# Nanobody mutations at the surface of a helix-turn-helix protein

The starting design is a nanobody (VHH) that sits mainly against a helical surface of a helix-turn-helix DNA binding domain protein from Micrococcaceae. All structures and effects on binding described here come from computational prediction, not from laboratory measurement.

Target sequence: MTVTVEQLEQALTTLDQVVAAVNIGRGSMVASYGHRTSSGSQEHAPLPVDVDLIDKKVAAHRLLMDRALRIALETNQPLTGRDVHSLTNYLYARAPWIVAQLWGLDFYKAVVEHTNGLDNARTRREPKVFAGRCAECDTDLYAVKGQPEARCGTCSATYEVLAWRDFARKHYGNYIGTPTDLSRKLSTPEYGIQVTADRIRKWAQRDKLERANPATNETGQPIPPAYRLNDVRDLYHNARRTPLEGRTA

Starting nanobody: QVQLQESGGGLVQAGGSLRLSCAVSGSIFGLIIVDWYRQAPGKQRELVASLITTGSTLYADSVKGRFTITRDNAKNTVYLQMNSLKPEDTAVYYCHALGYDLDYDDDEAEYWGQGTQVTVSS

Computed backbone of the complex, before any changes:
Amino acid sequence: MTVTVEQLEQALTTLDQVVAAVNIGRGSMVASYGHRTSSGSQEHAPLPVDVDLIDKKVAAHRLLMDRALRIALETNQPLTGRDVHSLTNYLYARAPWIVAQLWGLDFYKAVVEHTNGLDNARTRREPKVFAGRCAECDTDLYAVKGQPEARCGTCSATYEVLAWRDFARKHYGNYIGTPTDLSRKLSTPEYGIQVTADRIRKWAQRDKLERANPATNETGQPIPPAYRLNDVRDLYHNARRTPLEGRTA
Amino acid sequence: QVQLQESGGGLVQAGGSLRLSCAVSGSIFGLIIVDWYRQAPGKQRELVASLITTGSTLYADSVKGRFTITRDNAKNTVYLQMNSLKPEDTAVYYCHALGYDLDYDDDEAEYWGQGTQVTVSS
């Protein structure tokens, strides 16, 4: 089995983006600890460092540094920087040469493994949001706040989160249901979104959701309000994120 | 606050040996690599040896077989053993480290020592 230039280039781009989305400083520690149930004493304690997340970020950096330095010394082509972004760019530019090496496949696998480990460790802290459906295999795509791309778990295709969410909203979100219907459907493994019917009703009461069904049936009798699934998804996502800026590799 | 302190430089005759030390102090939680660089008068600073903290070592061709980089984790110190010294090895030697320092920022931070002079006489 071999790796293609495009596969390695994409893997390096994805790792760079995942590392950039990880914040392990004091601000990140406070955000990670800030999910509370009303215990006042926990709000005054300093948060411990997330050792698992730190170890994974450090391990990814060491992987890139070791490989880039070996290439620089072997080929007499010096590094342009020692940060993760500079190292991934250095390796990206040399992907055709790397895939031809006996160790090229193993390096590709290590990059993917570290990316997945770091991404999984980060996402255990934040709820995932629906990012769209894979154009190739129709698998649902999920991403967390700050993740620039979503990768299909079935076919490994990647999509920019904001662009794909906009496309998917326009093309896939036609289901209409009552708040109870939407709460049930969104909570299934197919969608994986935890939102209560009461929360949906409150959004509607505050004019954040537009009714998607007629107010009366054919005989003029009132029918309960129903809403578009995709509108509820958008509100769920907005409640949990700062808008992504146009980050691309 | 991370600080790097070099020691062990000095004057030595060609063919002799020196051991440089780089003591890493302060709150560093994710050391990536420790390097030795050198800079001779009128020349650009060049990489001499690297120790990636997983144990990998790398050397410039001009010092392979003569220099050895090692680490003492208990003392948080990196050593450069320099054997069979040549006049061409005369330079200021700098310790350099890359790592993460939680107390200031979660970005990568580079740390440089002040340098230690090595002079190899003919």

Numbering runs sequentially along each chain, without an antibody scheme. In CDR1, binder I32 lies against target V58, H61, R62 and M65, and binder D35 forms a salt bridge with target R82. CDR2 follows the target helix from R62 to L73. In CDR3, binder Y100 hydrogen-bonds to target H61, while binder D106 reaches target residues 23–25. Each candidate is built from, and compared with, the best design so far, called the template.

## I52→Y and L58→F

In CDR2, I52 contacts target R62, M65 and D66, and L58 contacts target L69, R70 and L73. Making both aromatic is predicted to be very harmful, and the template stays. No reliable pose emerges. The rings may crowd the helix, but neither can be blamed individually.

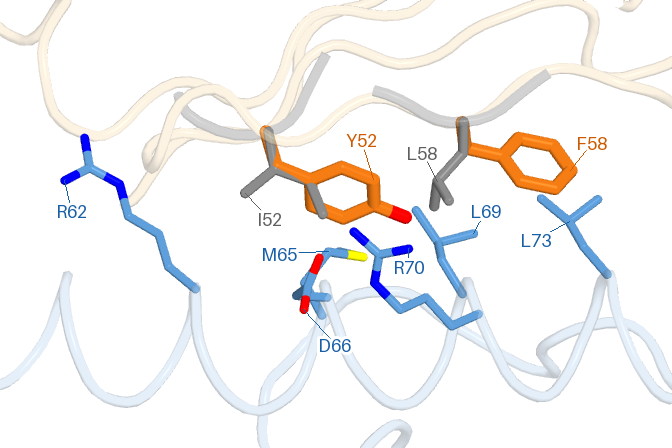
I52→Y and L58→F overlaid on the template's pose near target R62, M65, D66, L69, R70 and L73, with old side chains gray, new ones orange and target residues blue. In every panel, a dashed line is a polar contact in that particular model; a bond that most other predictions lack is treated as absent in the text.

## G30→P and L58→G

G30 in CDR1 only grazes target V58, whereas binder L58 rests on target L69, R70 and L73. The pair of mutations is predicted to be harmless but is not kept. In a shifted pose, the proline meets target V58, the new glycine scarcely reaches target L73, and binder F29 leaves target I54. Gains and losses may cancel.

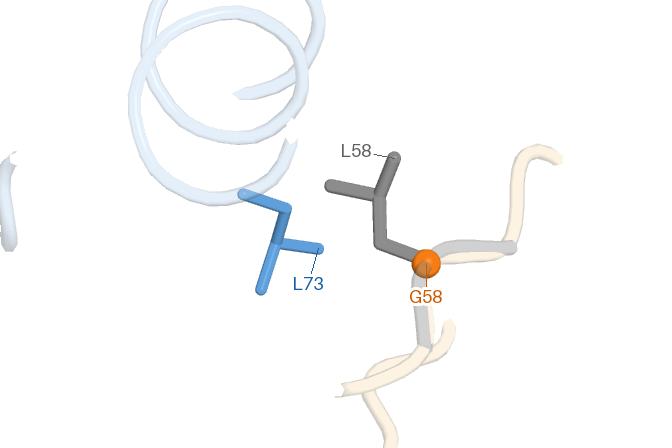
L58→G beside target L73, with the template overlaid on the new pose.

## L58→V

This candidate shortens the same leucine, which covers target L69, R70 and L73. Predicted binding is about the same, so the template stands. The pose shifts and valine retains only target L69, suggesting that leucine's longer reach contributes little.

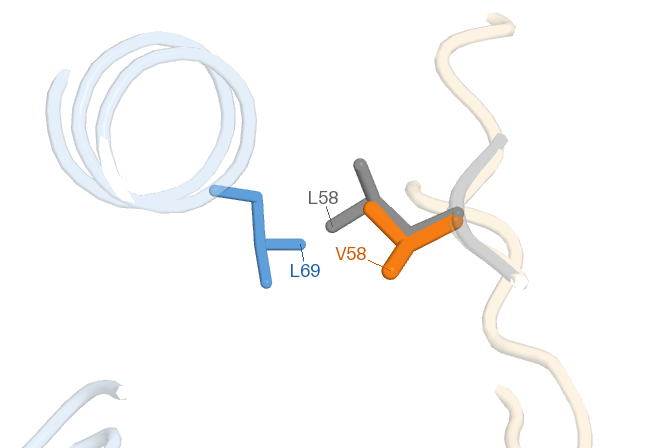
L58→V beside target L69, with the template overlaid on the new pose.

## L31→I

L31 in CDR1 hydrogen-bonds through its backbone to target R62. Isoleucine here is predicted to be harmless, and is not carried forward. The bond survives a shift in pose, as is reasonable for a main-chain interaction.

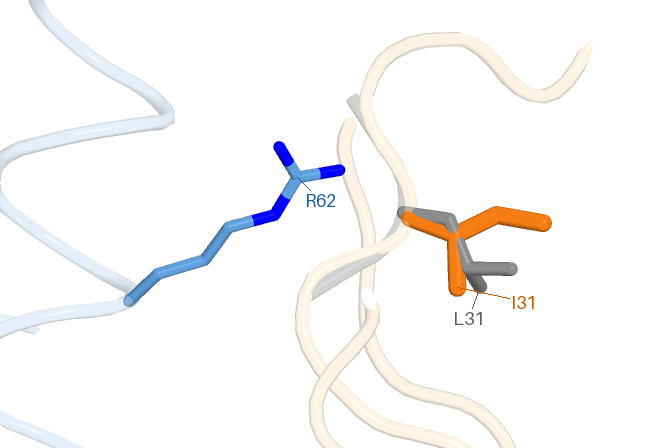
L31→I beside target R62, with the template overlaid on the new pose.

## I52→V and D106→Y

Binder I52 touches target R62, M65 and D66. D106 in CDR3 lies along target N23, I24 and G25, bonding to the I24 backbone. The candidate is a better predicted binder and becomes the template.

The pose shifts, with valine keeping target M65 and D66 and tyrosine moving onto target V49 and I54. A smaller side chain may fit the helix more easily, and a ring can cover nonpolar surface that suits aspartate poorly. This comparison does not separate the two effects.

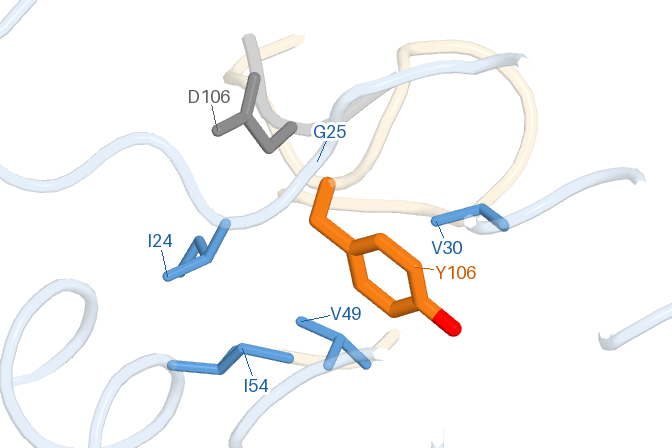
D106→Y with target I24, G25, V30, V49 and I54, the earlier binder overlaid on the new pose.

## I32→D and D105→Y

Binder I32 sits among target V58, H61, R62 and M65, while D105 in CDR3 bonds to the backbone of target G27. Mutating both gives a far poorer predicted binder, which is dropped. There is no dependable pose to inspect. Burying a carboxylate in place of isoleucine is a plausible cost, though the tyrosine may also contribute.

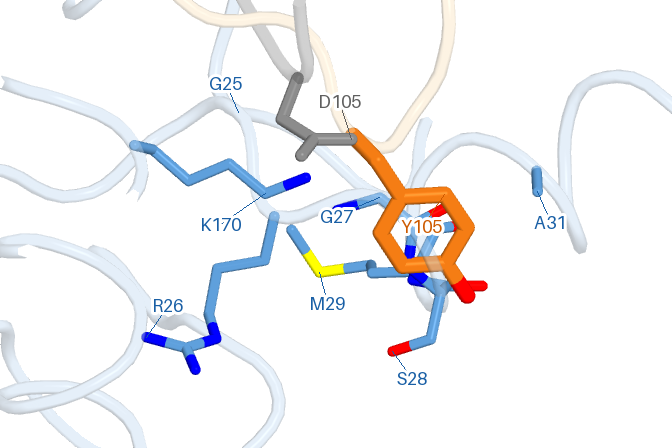
D105→Y overlaid on the template's pose near target G25, R26, G27, S28 and M29.

## F29→D and D35→E

In CDR1, F29 leans on target I54 and D35 pairs with target R82. Together these mutations are predicted to be harmless, leaving the template unchanged. Glutamate preserves the salt bridge in a shifted pose, and binder D29 finds another with target K202, perhaps offsetting the lost ring.

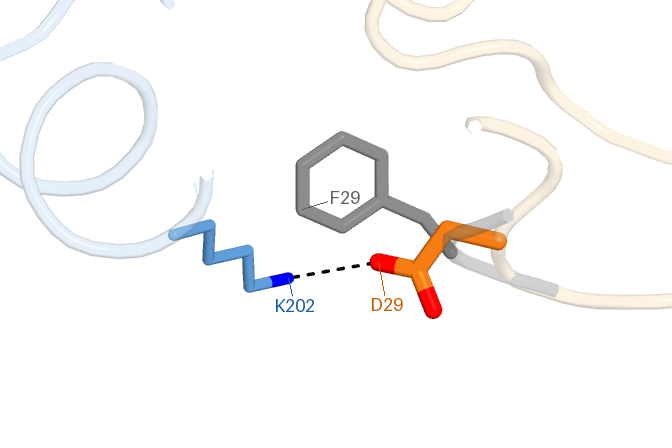
F29→D beside target K202, with the template overlaid on the new pose.

## S56→T and L58→A

In the template's CDR2, S56 hydrogen-bonds to target D66, and L58 touches target L69 and L73. This combination is predicted to be helpful, and both mutations join the template.

After a shift in pose, threonine bonds to both target D66 and R70, while alanine still meets both target leucines. The branched threonine may hold its hydroxyl in place, and alanine may let the loop settle closer. Neither is tested alone.

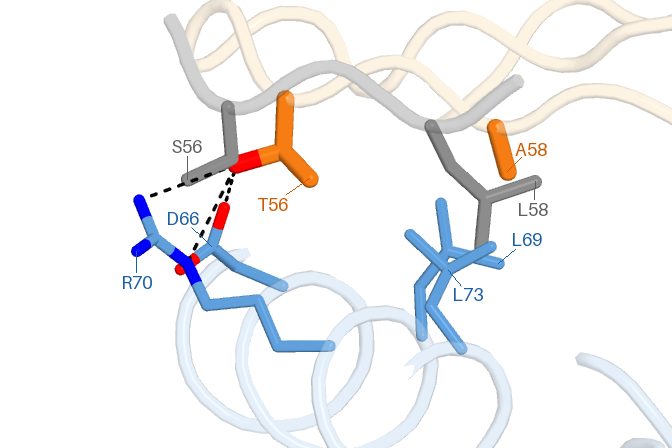
S56→T and L58→A with target D66, L69, R70 and L73.

## I32→Y

Binder I32 now nestles against target V58, H61 and M65. Tyrosine in its place is predicted to be very harmful and is rejected. It hydrogen-bonds to target H61 and the backbone of target R82, but the pose moves and the side chain leaves target V58 and M65. New polar bonds apparently cannot replace a compact hydrophobic fit, a reading consistent with the earlier aspartate candidate.

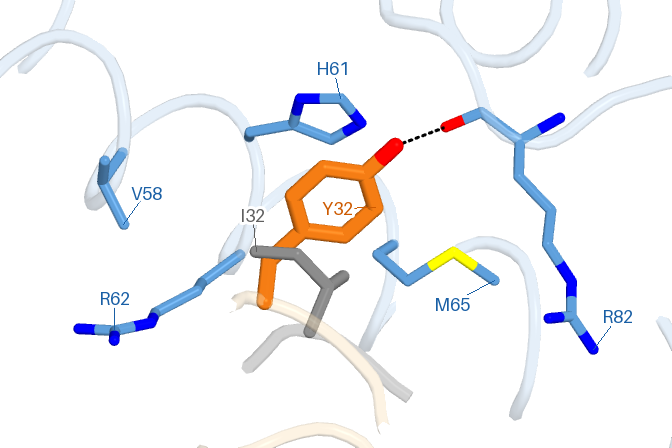
I32→Y among target V58, H61, R62, M65 and R82.

## Y100→K and D105→Y

In CDR3, Y100 spans target K57, V58 and H61, bonding to the histidine, and D105 now forms a salt bridge with target R26. The result is a far poorer predicted binder, so the template holds.

In the altered pose, binder K100 lacks the histidine bond and brings positive charge close to target K57. Binder Y105 rests on target M29, and binder I32 loses target V58. Repulsion and loss of the ring at position 100 are likely causes, although the mutations are not separated.

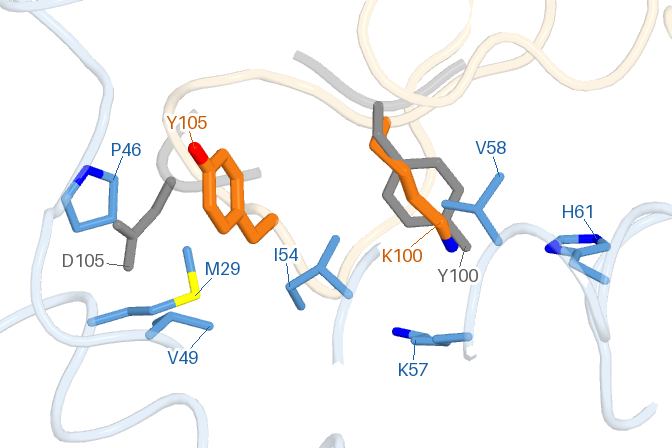
Y100→K and D105→Y with target M29, K57, V58 and H61, the template overlaid on the new pose.

## V52→P and A58→P

Binder V52 contacts target M65, D66 and L69, and binder A58 contacts target L69 and L73. The two prolines are predicted to be strongly harmful and are discarded. Binder P58 keeps alanine's partners, but P52 retains only target L69, and binder T56 loses its bond to target D66. Proline restricts the backbone and lacks an amide hydrogen, so either mutation could distort CDR2.

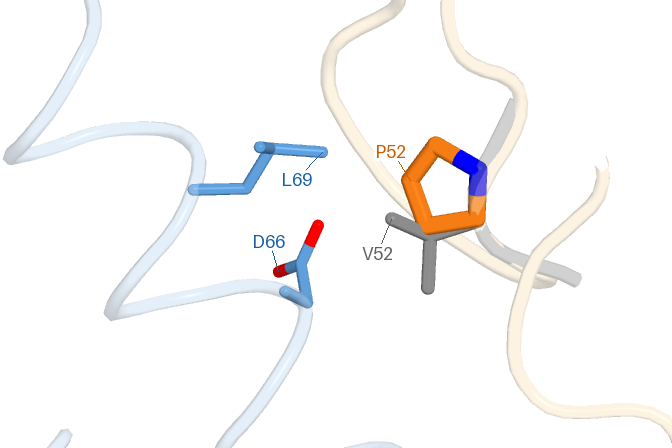
V52→P beside target D66 and L69, with the template overlaid on the new pose.

## Y106→R

Binder Y106 covers target V49 and I54. Arginine is predicted to be harmless here, but is not adopted. In the shifted pose it merely brushes target I24. The contacts do not explain why losing the ring costs so little.

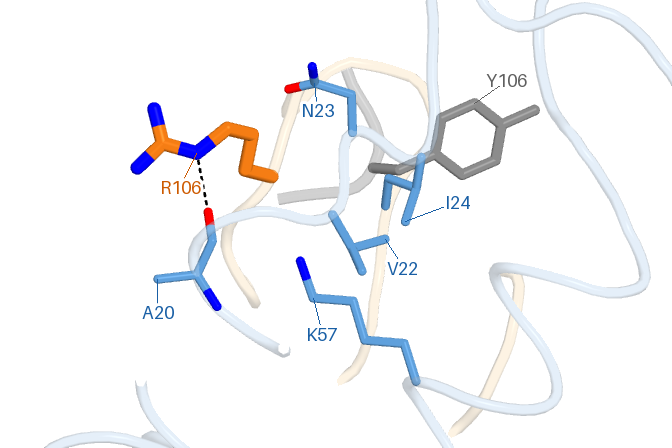
Y106→R near target A20, V22, N23, I24 and K57, with the template overlaid on the new pose.

## V52→I and D105→N

Binder V52 lies on target M65, D66 and L69, while binder D105 pairs with target R26. This candidate is a poorer predicted binder and is set aside. Isoleucine touches the same residues as valine, and asparagine stays against target R26 without the salt bridge. Extra bulk at position 52 or the altered contact at 105 could be responsible.

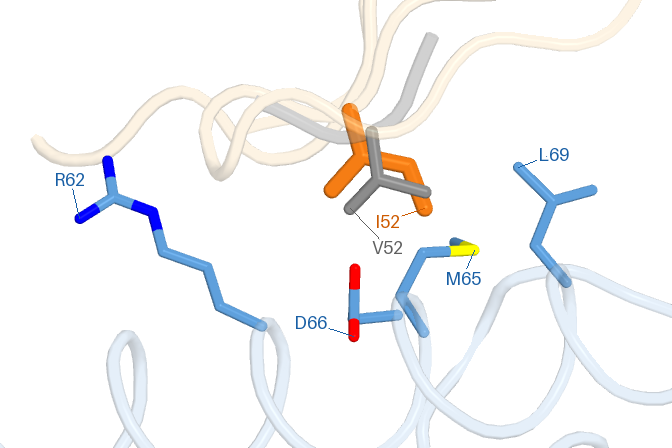
V52→I with target R62, M65, D66 and L69.

## D105→G

This mutation removes the binder side chain that pairs with target R26. It is predicted to be helpful, and the candidate becomes the template.

Glycine itself only skims target V49 and I54. As the pose shifts, however, binder Y106 gains target V22 and R26, and binder F29 gains target V58. A more flexible CDR3 probably lets the tyrosine settle in. The salt bridge appears dispensable, so its loss alone is unlikely to explain the preceding result.

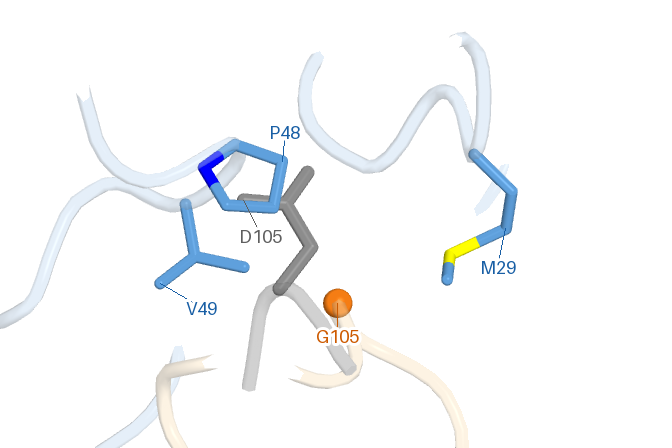
D105→G near target M29, P48 and V49, with the earlier binder overlaid on the new pose.

## The resulting design

The best design overall carries I52→V, S56→T, L58→A, D105→G and D106→Y. It is a far better predicted binder than the starting nanobody, with a confidently modelled interface.

Final sequence: QVQLQESGGGLVQAGGSLRLSCAVSGSIFGLIIVDWYRQAPGKQRELVASLVTTGTTAYADSVKGRFTITRDNAKNTVYLQMNSLKPEDTAVYYCHALGYDLDYGYDEAEYWGQGTQVTVSS

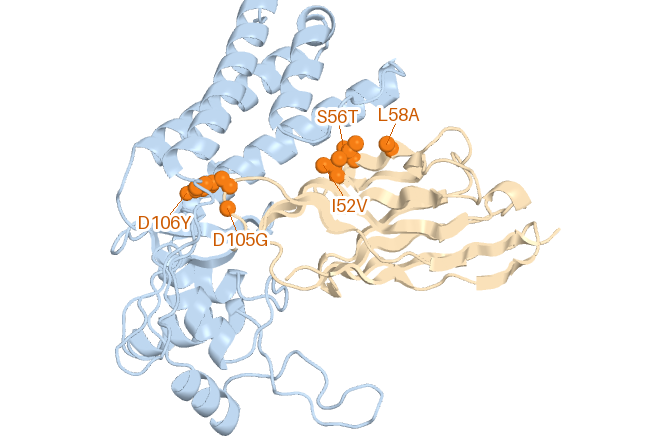
The whole final complex, with the target pale blue, the binder pale orange and the side chains that differ from the start as orange spheres.

## What the predictions favor

The predictions favor a close fit along the target helix from I54 to L73. At its center, binder position 32 suits a compact hydrophobe such as isoleucine, facing target V58, H61 and M65, with binder Y100 alongside bonding to H61. CDR2 fares best with small side chains, although these are adopted only in combinations: valine at 52, alanine at 58, and threonine at 56 to bond with target D66 and R70. Either acidic residue at binder position 35 pairs with target R82.

In CDR3, glycine is favored at 105, where it appears to help binder Y106 cover target V22, R26, V49 and I54. Binder positions 29, 30, 31 and 106 tolerate the alternatives tried on earlier templates.

The predictions argue most directly against tyrosine at binder position 32. Paired mutations also caution against aspartate at 32, lysine at 100 beside target K57, tyrosine at 105, and aromatic residues or prolines at 52 and 58.